# A nanobody against a bacterial DUF3343 protein

The target was a bacterial DUF3343 domain-containing protein, of which this sequence may be a single domain.

Target: MESNVLYLFKNTRAVILAQKSIIKLNLKCLIIPVPRTISSECGMCIETKKSNEELIDKTLDELGIYYHKK

Starting nanobody (VHH): QVQLQESGGGLVQAGGSLRLSCAASGHTSSLYGVGWFRQAPGKEREFVGAISLVYGDTSYADSVKDRFTISRDNAKNTVYLEMNNLKPEDTAVYYCAASEFLYKFPYLQDLYAYWGQGTQVTVSS

Modelled complex:
């Protein structure tokens, strides 16, 4: 069963830059509000399929973009 | 900088059809999504539909679903809104809007950084 993973970033600019990088990998990802179960503060994060995790992690690490997964 | 220009509006009888165009110019390679919105006199602006310029998928407001179709021509940097079986309640100024990212909920107006000037659609009974 395919599930999603969330990528959280320090600010909105990082979220947008990360989405652009993931799209260049030809992977689907969408920006959503951070679920309240994770944080009570407003913010945005990236939702993508868990199967994309390895490629996304590698790409974000190579670009020096800090992130946290949930 | 991105500029959007709508065209194709006009007067049409109920049951008729129109195709609106949204032409984009400037840094158009930065655009990831386009939405169509409309505003009737005395009402708040409402979502009509949207297209992802990345994935090609579309979404529509319930009131226009199955009557309106959004498509694009990548070579011309143009997005179209094909409106069929038009009703008097479709009378409004139609706006296209564009975003540099893809949000899961494209009906939220605040997510669009660029807006056209609007084109009037009038549907007579």
């Amino acid at each position: 069963m395919e599930s999603n993973v969330l990528y959280l970033f320090k600010n909105t600019r990082a979220v947008i830059l990360a989405q652009k990088s993931i799209i260049k990998l030809n992977l689907k990802c969408l920006i959503i509000p951070v679920p309240r179960t994770i944080s009570s503060e407003c913010g945005m994060c990236i939702e993508t399929k868990k199967s994309n995790e390895e490629l996304i992690d590698k790409t974000l690490d190579e670009l020096g973009i800090y992130y946290h997964k949930k | 900088q991105v500029q959007l220009q709508e065209s194709g509006g006009g007067l049409v009888q109920a049951g008729g059809s129109l195709r609106l165009s949204c032409a984009a110019s400037g840094h158009t390679s930065s655009l990831y999504g386009v939405g169509w919105f409309r505003q009737a006199p005395g009402k708040e602006r409402e979502f009509v539909g949207a297209i992802s310029l990345v994935y090609g998928d579309t979404s529509y407001a319930d009131s226009v679903k199955d009557r309106f179709t959004i498509s694009r021509d990548n070579a011309k940097n143009t997005v179209y809104l094909e409106m069929n079986n038009l009703k008097p309640e479709d009378t409004a100024v139609y706006y296209c809007a564009a975003s540099e990212f893809l949000y899961k909920f494209p009906y939220l107006q605040d997510l669009y950084a660029y807006w056209g000037q609007g084109t009037q659609v009038t549907v007579s009974s």

Numbering runs sequentially along each chain, without an antibody scheme. Nothing here was measured: every structure and every effect on binding is a prediction.

The site on the target comprised helical residues I16, Q19, K20 and I23, loop residues L27, K28 and C29, and strand residues L30 to P33, M44 and E47.

In the starting nanobody, CDR3 ran along the target's strand, with L102 and K104 hydrogen bonding backbone to backbone with target I31. Binder F101, Y103 and F105 covered nonpolar surface nearby. Y32 in CDR1 and V54 in CDR2 rested on the helix, while Y55 in CDR2 reached the loop.

Each variant was built from and compared with the working design, the best so far. Substitutions, always in the binder, were carried forward only where stated.

## CDR3 along the target strand

A variant combining Y32E, L102I and K104E was predicted to bind far more weakly. It had no reliable docking position, so its contacts could not be read. Binder Y32 had covered target K20 and I23, and K104 had formed a salt bridge with target E47. Glutamate at 104 would turn that attraction into repulsion, a plausible cause, though the substitutions were not separated.

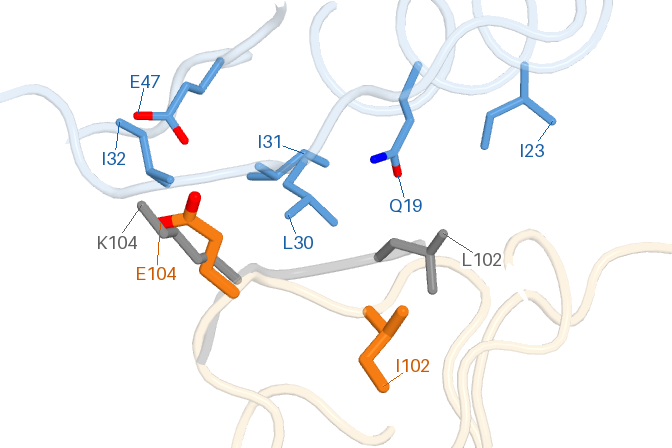
K104E and L102I laid onto the earlier design's pose near target Q19, I31 and E47, with old side chains gray, new ones orange and target residues blue. Only one of the repeated predictions is pictured each time, with dashes for its possible hydrogen bonds; the text counts only contacts that most of the models share.

Y32M with L102Y was expected to hurt badly, and the binder's placement was again uncertain. The backbone of binder L102 had hydrogen bonded to target Q19 and I31, between helix and strand. Tyrosine may have been too bulky there, although losing the ring at 32 could also have contributed.

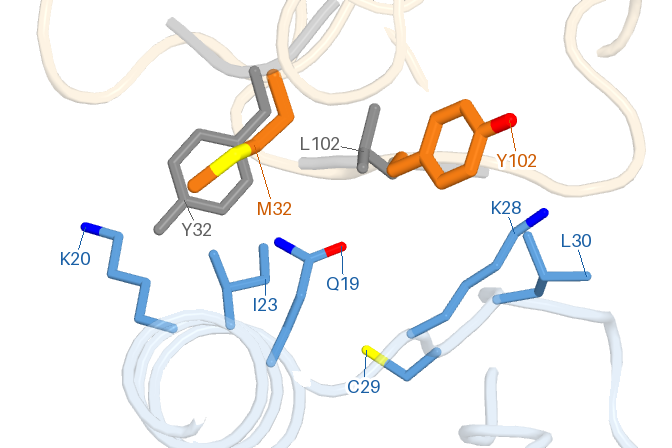
L102Y and Y32M near target Q19, K20, I23 and L30.

With F101M, L102I and L111F, all in CDR3, the nanobody was predicted to bind more tightly. M101 kept the phenylalanine's contacts with target I16 and I31 and also reached M44. I102 preserved the backbone hydrogen bonds while adding packing against target Q19 and I23. F111 settled on target M44, whereas the leucine had made no lasting contact. Fuller nonpolar coverage probably explained the gain, though no single substitution could be credited. This became the working design.

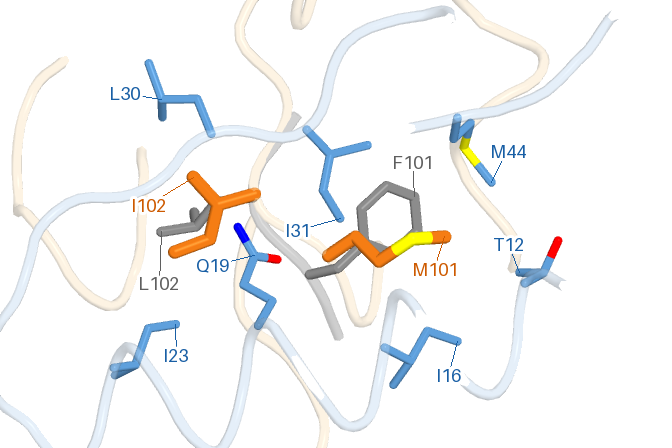
L102I and F101M among target I16, Q19, I23, I31 and M44.

Introducing S30R, Y32R and K104Y was expected to hurt severely, and left no dependable model of the complex. Binder S30 had only grazed target K20, and Y32 had lain against it, so the arginines may have brought like charges together. Tyrosine at 104 also could not replace the salt bridge to target E47.

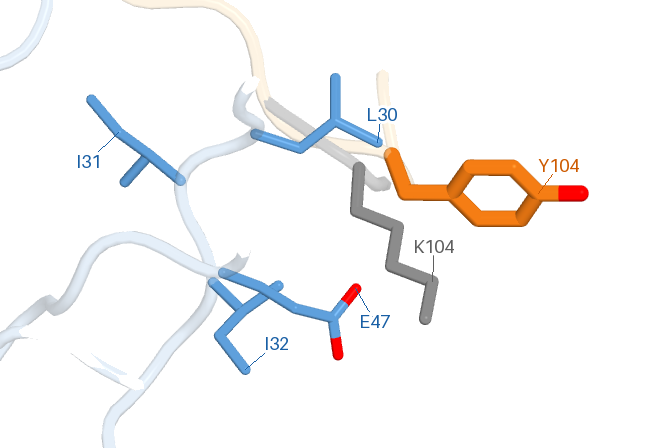
K104Y laid onto the earlier design's pose, beside target L30, I32 and E47.

The variant carrying Y55V, I102W and K104R was predicted to bind much more weakly and could not be placed with confidence. Valine could not reproduce the hydrogen bonds from binder Y55 to the backbone of target L27 and C29, and tryptophan might have crowded the helix. Arginine kept the charge at 104, but these accompanying changes obscured whether it was tolerated.

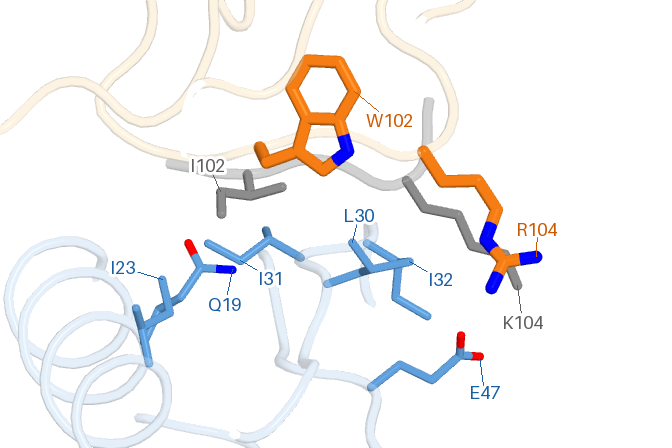
K104R and I102W laid onto the earlier design's pose, near target Q19, I23, I31 and E47.

K104H alone was expected to hurt greatly. No convincing bound arrangement remained. The binder's lysine had laid its hydrocarbon stem on target L30 and I32 and offered its charged tip to E47. Histidine is shorter and mostly neutral, so this isolated change suggested that reach, charge or both mattered.

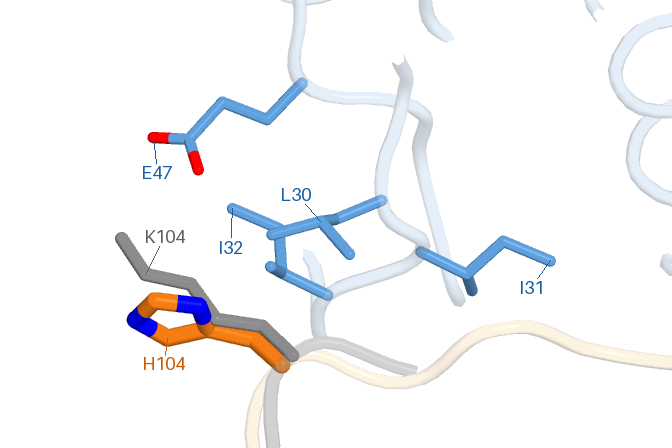
K104H beside target L30, I31, I32 and E47.

## CDR1 and CDR2 at the helix and loop

Together, Y32T and V54G were predicted to weaken binding sharply, and the docking became unreliable. Both original binder residues had touched target I23, with Y32 also covering K20. Shrinking them at once may have left this face of the helix bare.

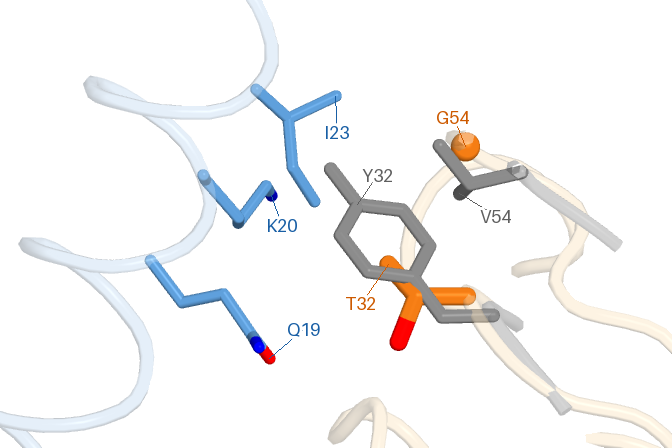
Y32T and V54G near target Q19, K20 and I23.

Pairing Y55F with Y103S was expected to do considerable harm, with no trustworthy complex to inspect. Phenylalanine retained a ring that could rest on target K28 but lacked the hydroxyl for bonding to the loop backbone. Serine removed most of the side chain that had covered target I31. Either loss could have been responsible.

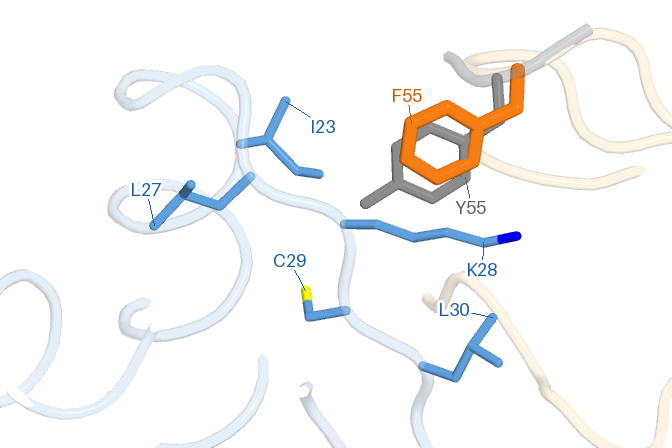
Y55F beside target L27, K28 and C29.

## CDR3 around target I31, I32 and P33

On its own, Y103L was expected to help. The leucine packed against target I31, as the tyrosine had in the working design. Elsewhere, binder Y32 gained contact with target Q19, and the backbone of binder E100 formed a hydrogen bond to that same residue. A smaller nonpolar side chain apparently sufficed and may have let the neighboring loops sit better. L103 was carried forward.

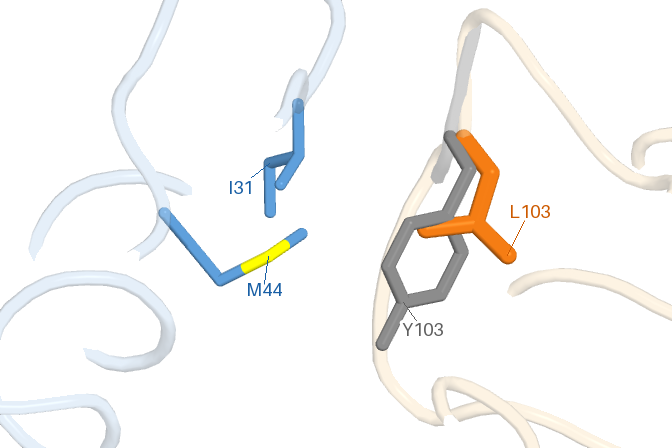
Y103L beside target I31 and M44.

Much weaker binding was predicted for Y55P, F105L and L108G, which yielded no settled binding position. Binder Y55 had hydrogen bonded to the backbone of target C29, something proline's side chain cannot do. F105 had covered target I32 and P33, and L108 had also touched P33. The variant therefore probably weakened both the loop contact and the strand packing.

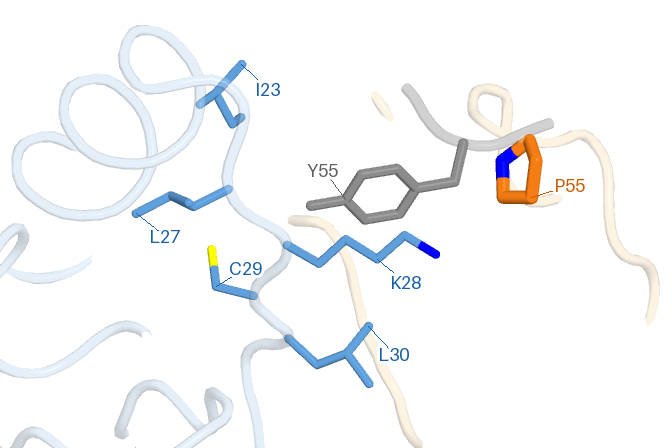
Y55P near target L27, K28 and C29.

The single substitution F105I was predicted to bind far more weakly. Where the phenylalanine had packed on target I32 and P33, isoleucine only brushed P33, and binder L103 lost its contact with target I31 as well. Hydrophobicity alone was evidently insufficient. A flat aromatic ring, which stacks well against proline, seemed to suit this surface better than a short branched chain.

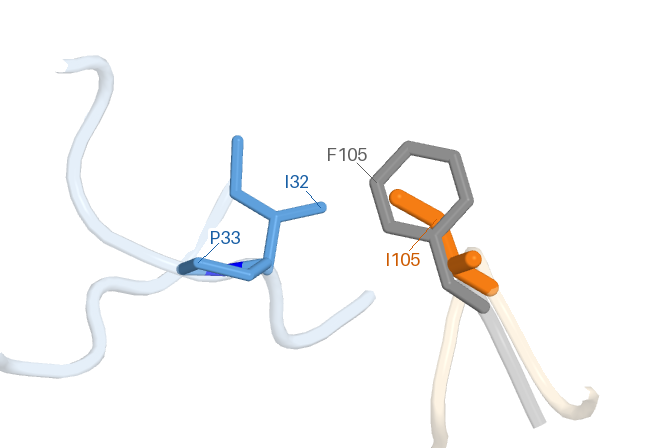
F105I beside target I32 and P33.

Y32H, F105V and F111Y were together expected to hurt substantially, leaving the binder without a credible position on the target. Binder Y32 had spanned target Q19, K20 and I23, while F111 had covered target P33 and M44, and both replacements were more polar. Valine at 105 resembled the isoleucine just tried, making it a likely contributor.

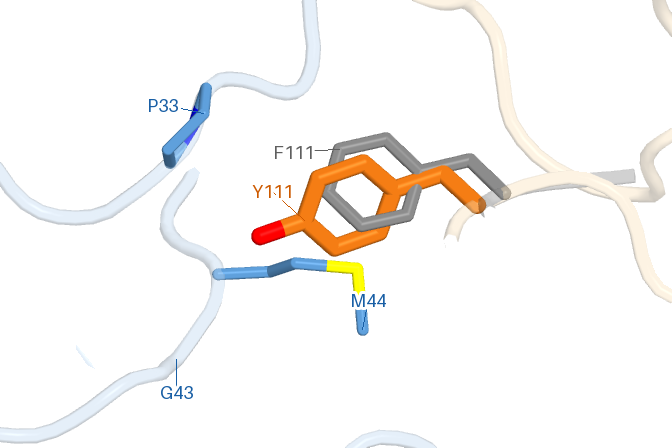
F111Y near target P33, G43 and M44.

A variant with G33Q, F105Y and D110G was predicted to bind more tightly. Y105 maintained the ring's packing on target I32 and P33. Binder positions 33, in CDR1, and 110, in CDR3, made no persistent target contact before or after. Meanwhile, binder Y32 and E100 lost their links to target Q19, and F111 lost target P33. The contacts did not explain the gain, though a change in loop shape was possible. All three substitutions entered the working design.

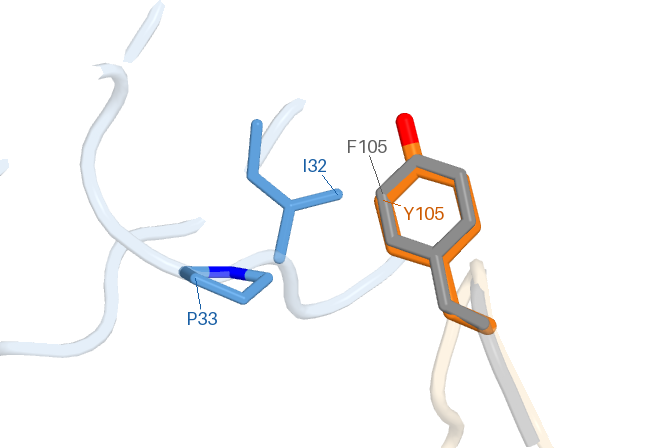
F105Y against target I32 and P33.

## The helix, the strand and their flanks

Combining S30Y, I102L and Y105K was expected to hurt markedly. The backbone of binder Y30 gained a hydrogen bond to target K20, and Y32 regained target Q19. L102 kept its backbone bonds but packed on target L30 instead of Q19 and I23. K105 made no stable contact where tyrosine had covered target I32 and P33, and binder Y55 lost its bond to target C29. The losses apparently outweighed the additions, consistent with a need for a ring at 105.

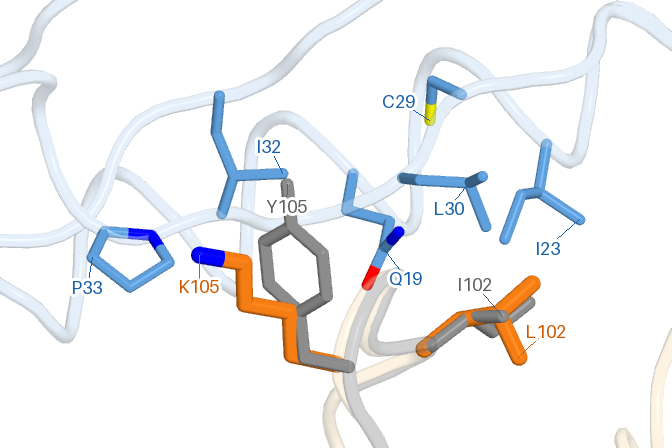
I102L and Y105K near target Q19, I23, L30, I32 and P33.

With Y55L, I102V and K104P, the nanobody was predicted to bind much more weakly, and its orientation was unresolved. Proline at 104 had neither a charge for target E47 nor a backbone NH for pairing with the strand at I31. Leucine at 55 removed the hydroxyl facing the target loop, and valine at 102 offered less bulk to the helix. Any of these could have contributed.

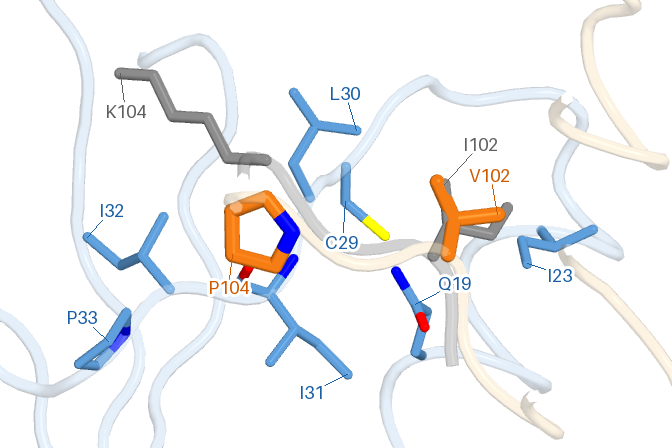
K104P and I102V laid onto the earlier design's pose, near target Q19, I23, I31 and I32.

The set Y32L, Y105A and F111L was expected to hurt heavily. L32 only skimmed target Q19, K20 and I23, while A105 gave up the packing on target I32 and P33. L111 still reached target M44. Binder I102 also lost target I23, and L108 lost target P33. Removing the ring at 105 was again a plausible cause, though it was not isolated.

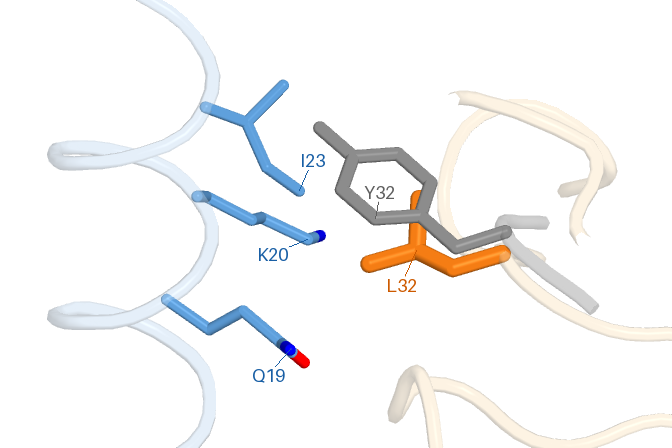
Y32L near target Q19, K20 and I23.

Y32L paired with E100V was predicted to bind more tightly. L32 traded the tyrosine's packing on target K20 and I23 for glancing contact with Q19 and I23. In CDR3, V100 packed on target I16, whereas glutamate had scarcely reached I16 and Q19. Replacing a charge with a nonpolar group beside that isoleucine probably helped, although neither substitution was tested alone. The result also showed that an aromatic residue at 32 was not essential. Both were kept.

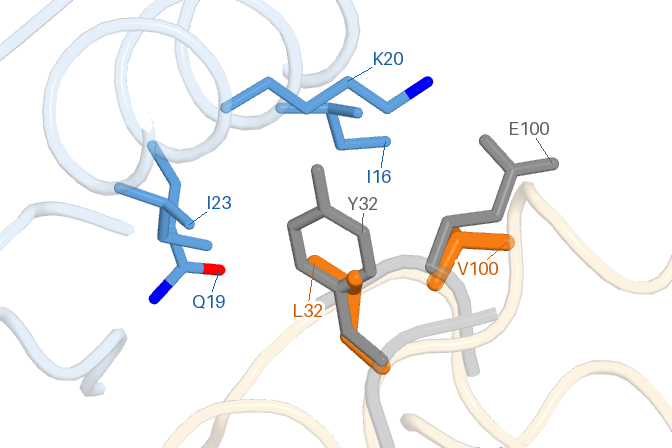
Y32L and E100V near target I16, Q19, K20 and I23.

Y55H, Y105H and L108V were expected to hurt a great deal, and no binding mode emerged with confidence. Histidine at 55 may have been too short to reach the backbone of target L27 and C29. At 105 it offered a smaller, more polar ring to target I32 and P33, while valine shortened the neighboring contact from binder 108 to P33.

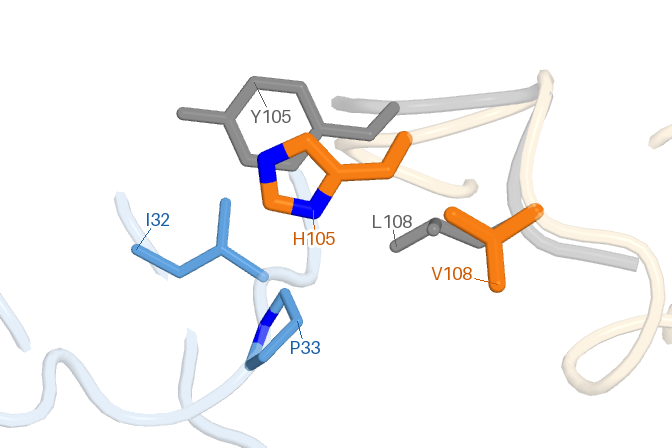
Y105H and L108V laid onto the earlier design's pose, beside target I32 and P33.

## The resulting complex

The best design carried Y32L, G33Q, E100V, F101M, L102I, Y103L, F105Y, D110G and L111F. It was predicted to bind far more tightly than the starting nanobody, with a confidently modelled interface.

Final design: QVQLQESGGGLVQAGGSLRLSCAASGHTSSLLQVGWFRQAPGKEREFVGAISLVYGDTSYADSVKDRFTISRDNAKNTVYLEMNNLKPEDTAVYYCAASVMILKYPYLQGFYAYWGQGTQVTVSS

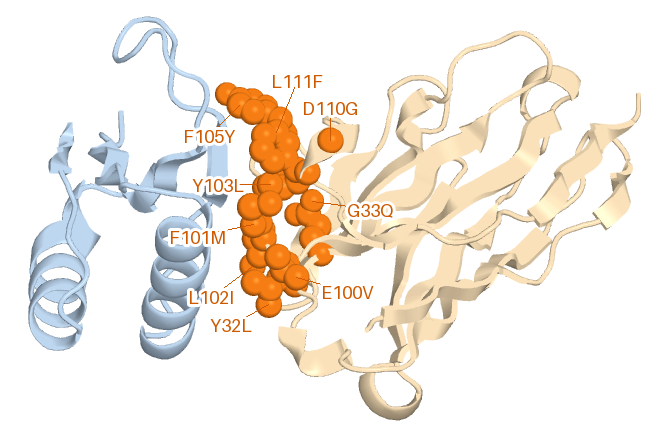
The whole final complex, with the target pale blue, the binder pale orange and side chains that differ from the start shown as orange spheres.

## What this target wants from a binder

The predictions favored a CDR3 that paired with the backbone of target I31 through binder positions 102 and 104 and covered the surrounding nonpolar surface. The clearest preferences came from single substitutions: lysine over histidine at 104, spanning target L30 and I32 to reach E47; a ring over isoleucine at 105, against target I32 and P33; and leucine over tyrosine at 103, on target I31. Both phenylalanine and tyrosine served at 105.

Combined changes supported nonpolar side chains elsewhere: binder V100 on target I16, M101 across target I16, I31 and M44, I102 against target Q19 and I23, and F111 on target P33 and M44. Binder L108 added coverage of target P33. In CDR2, the favored designs retained V54 on target I23 and Y55 bonding to the target's loop backbone.

The predictions argued against replacing binder K104 or putting small, aliphatic or charged residues at 105. Bulky aromatics at 102 and replacements for Y55 also fared poorly, but always alongside other substitutions, so those cautions were less certain.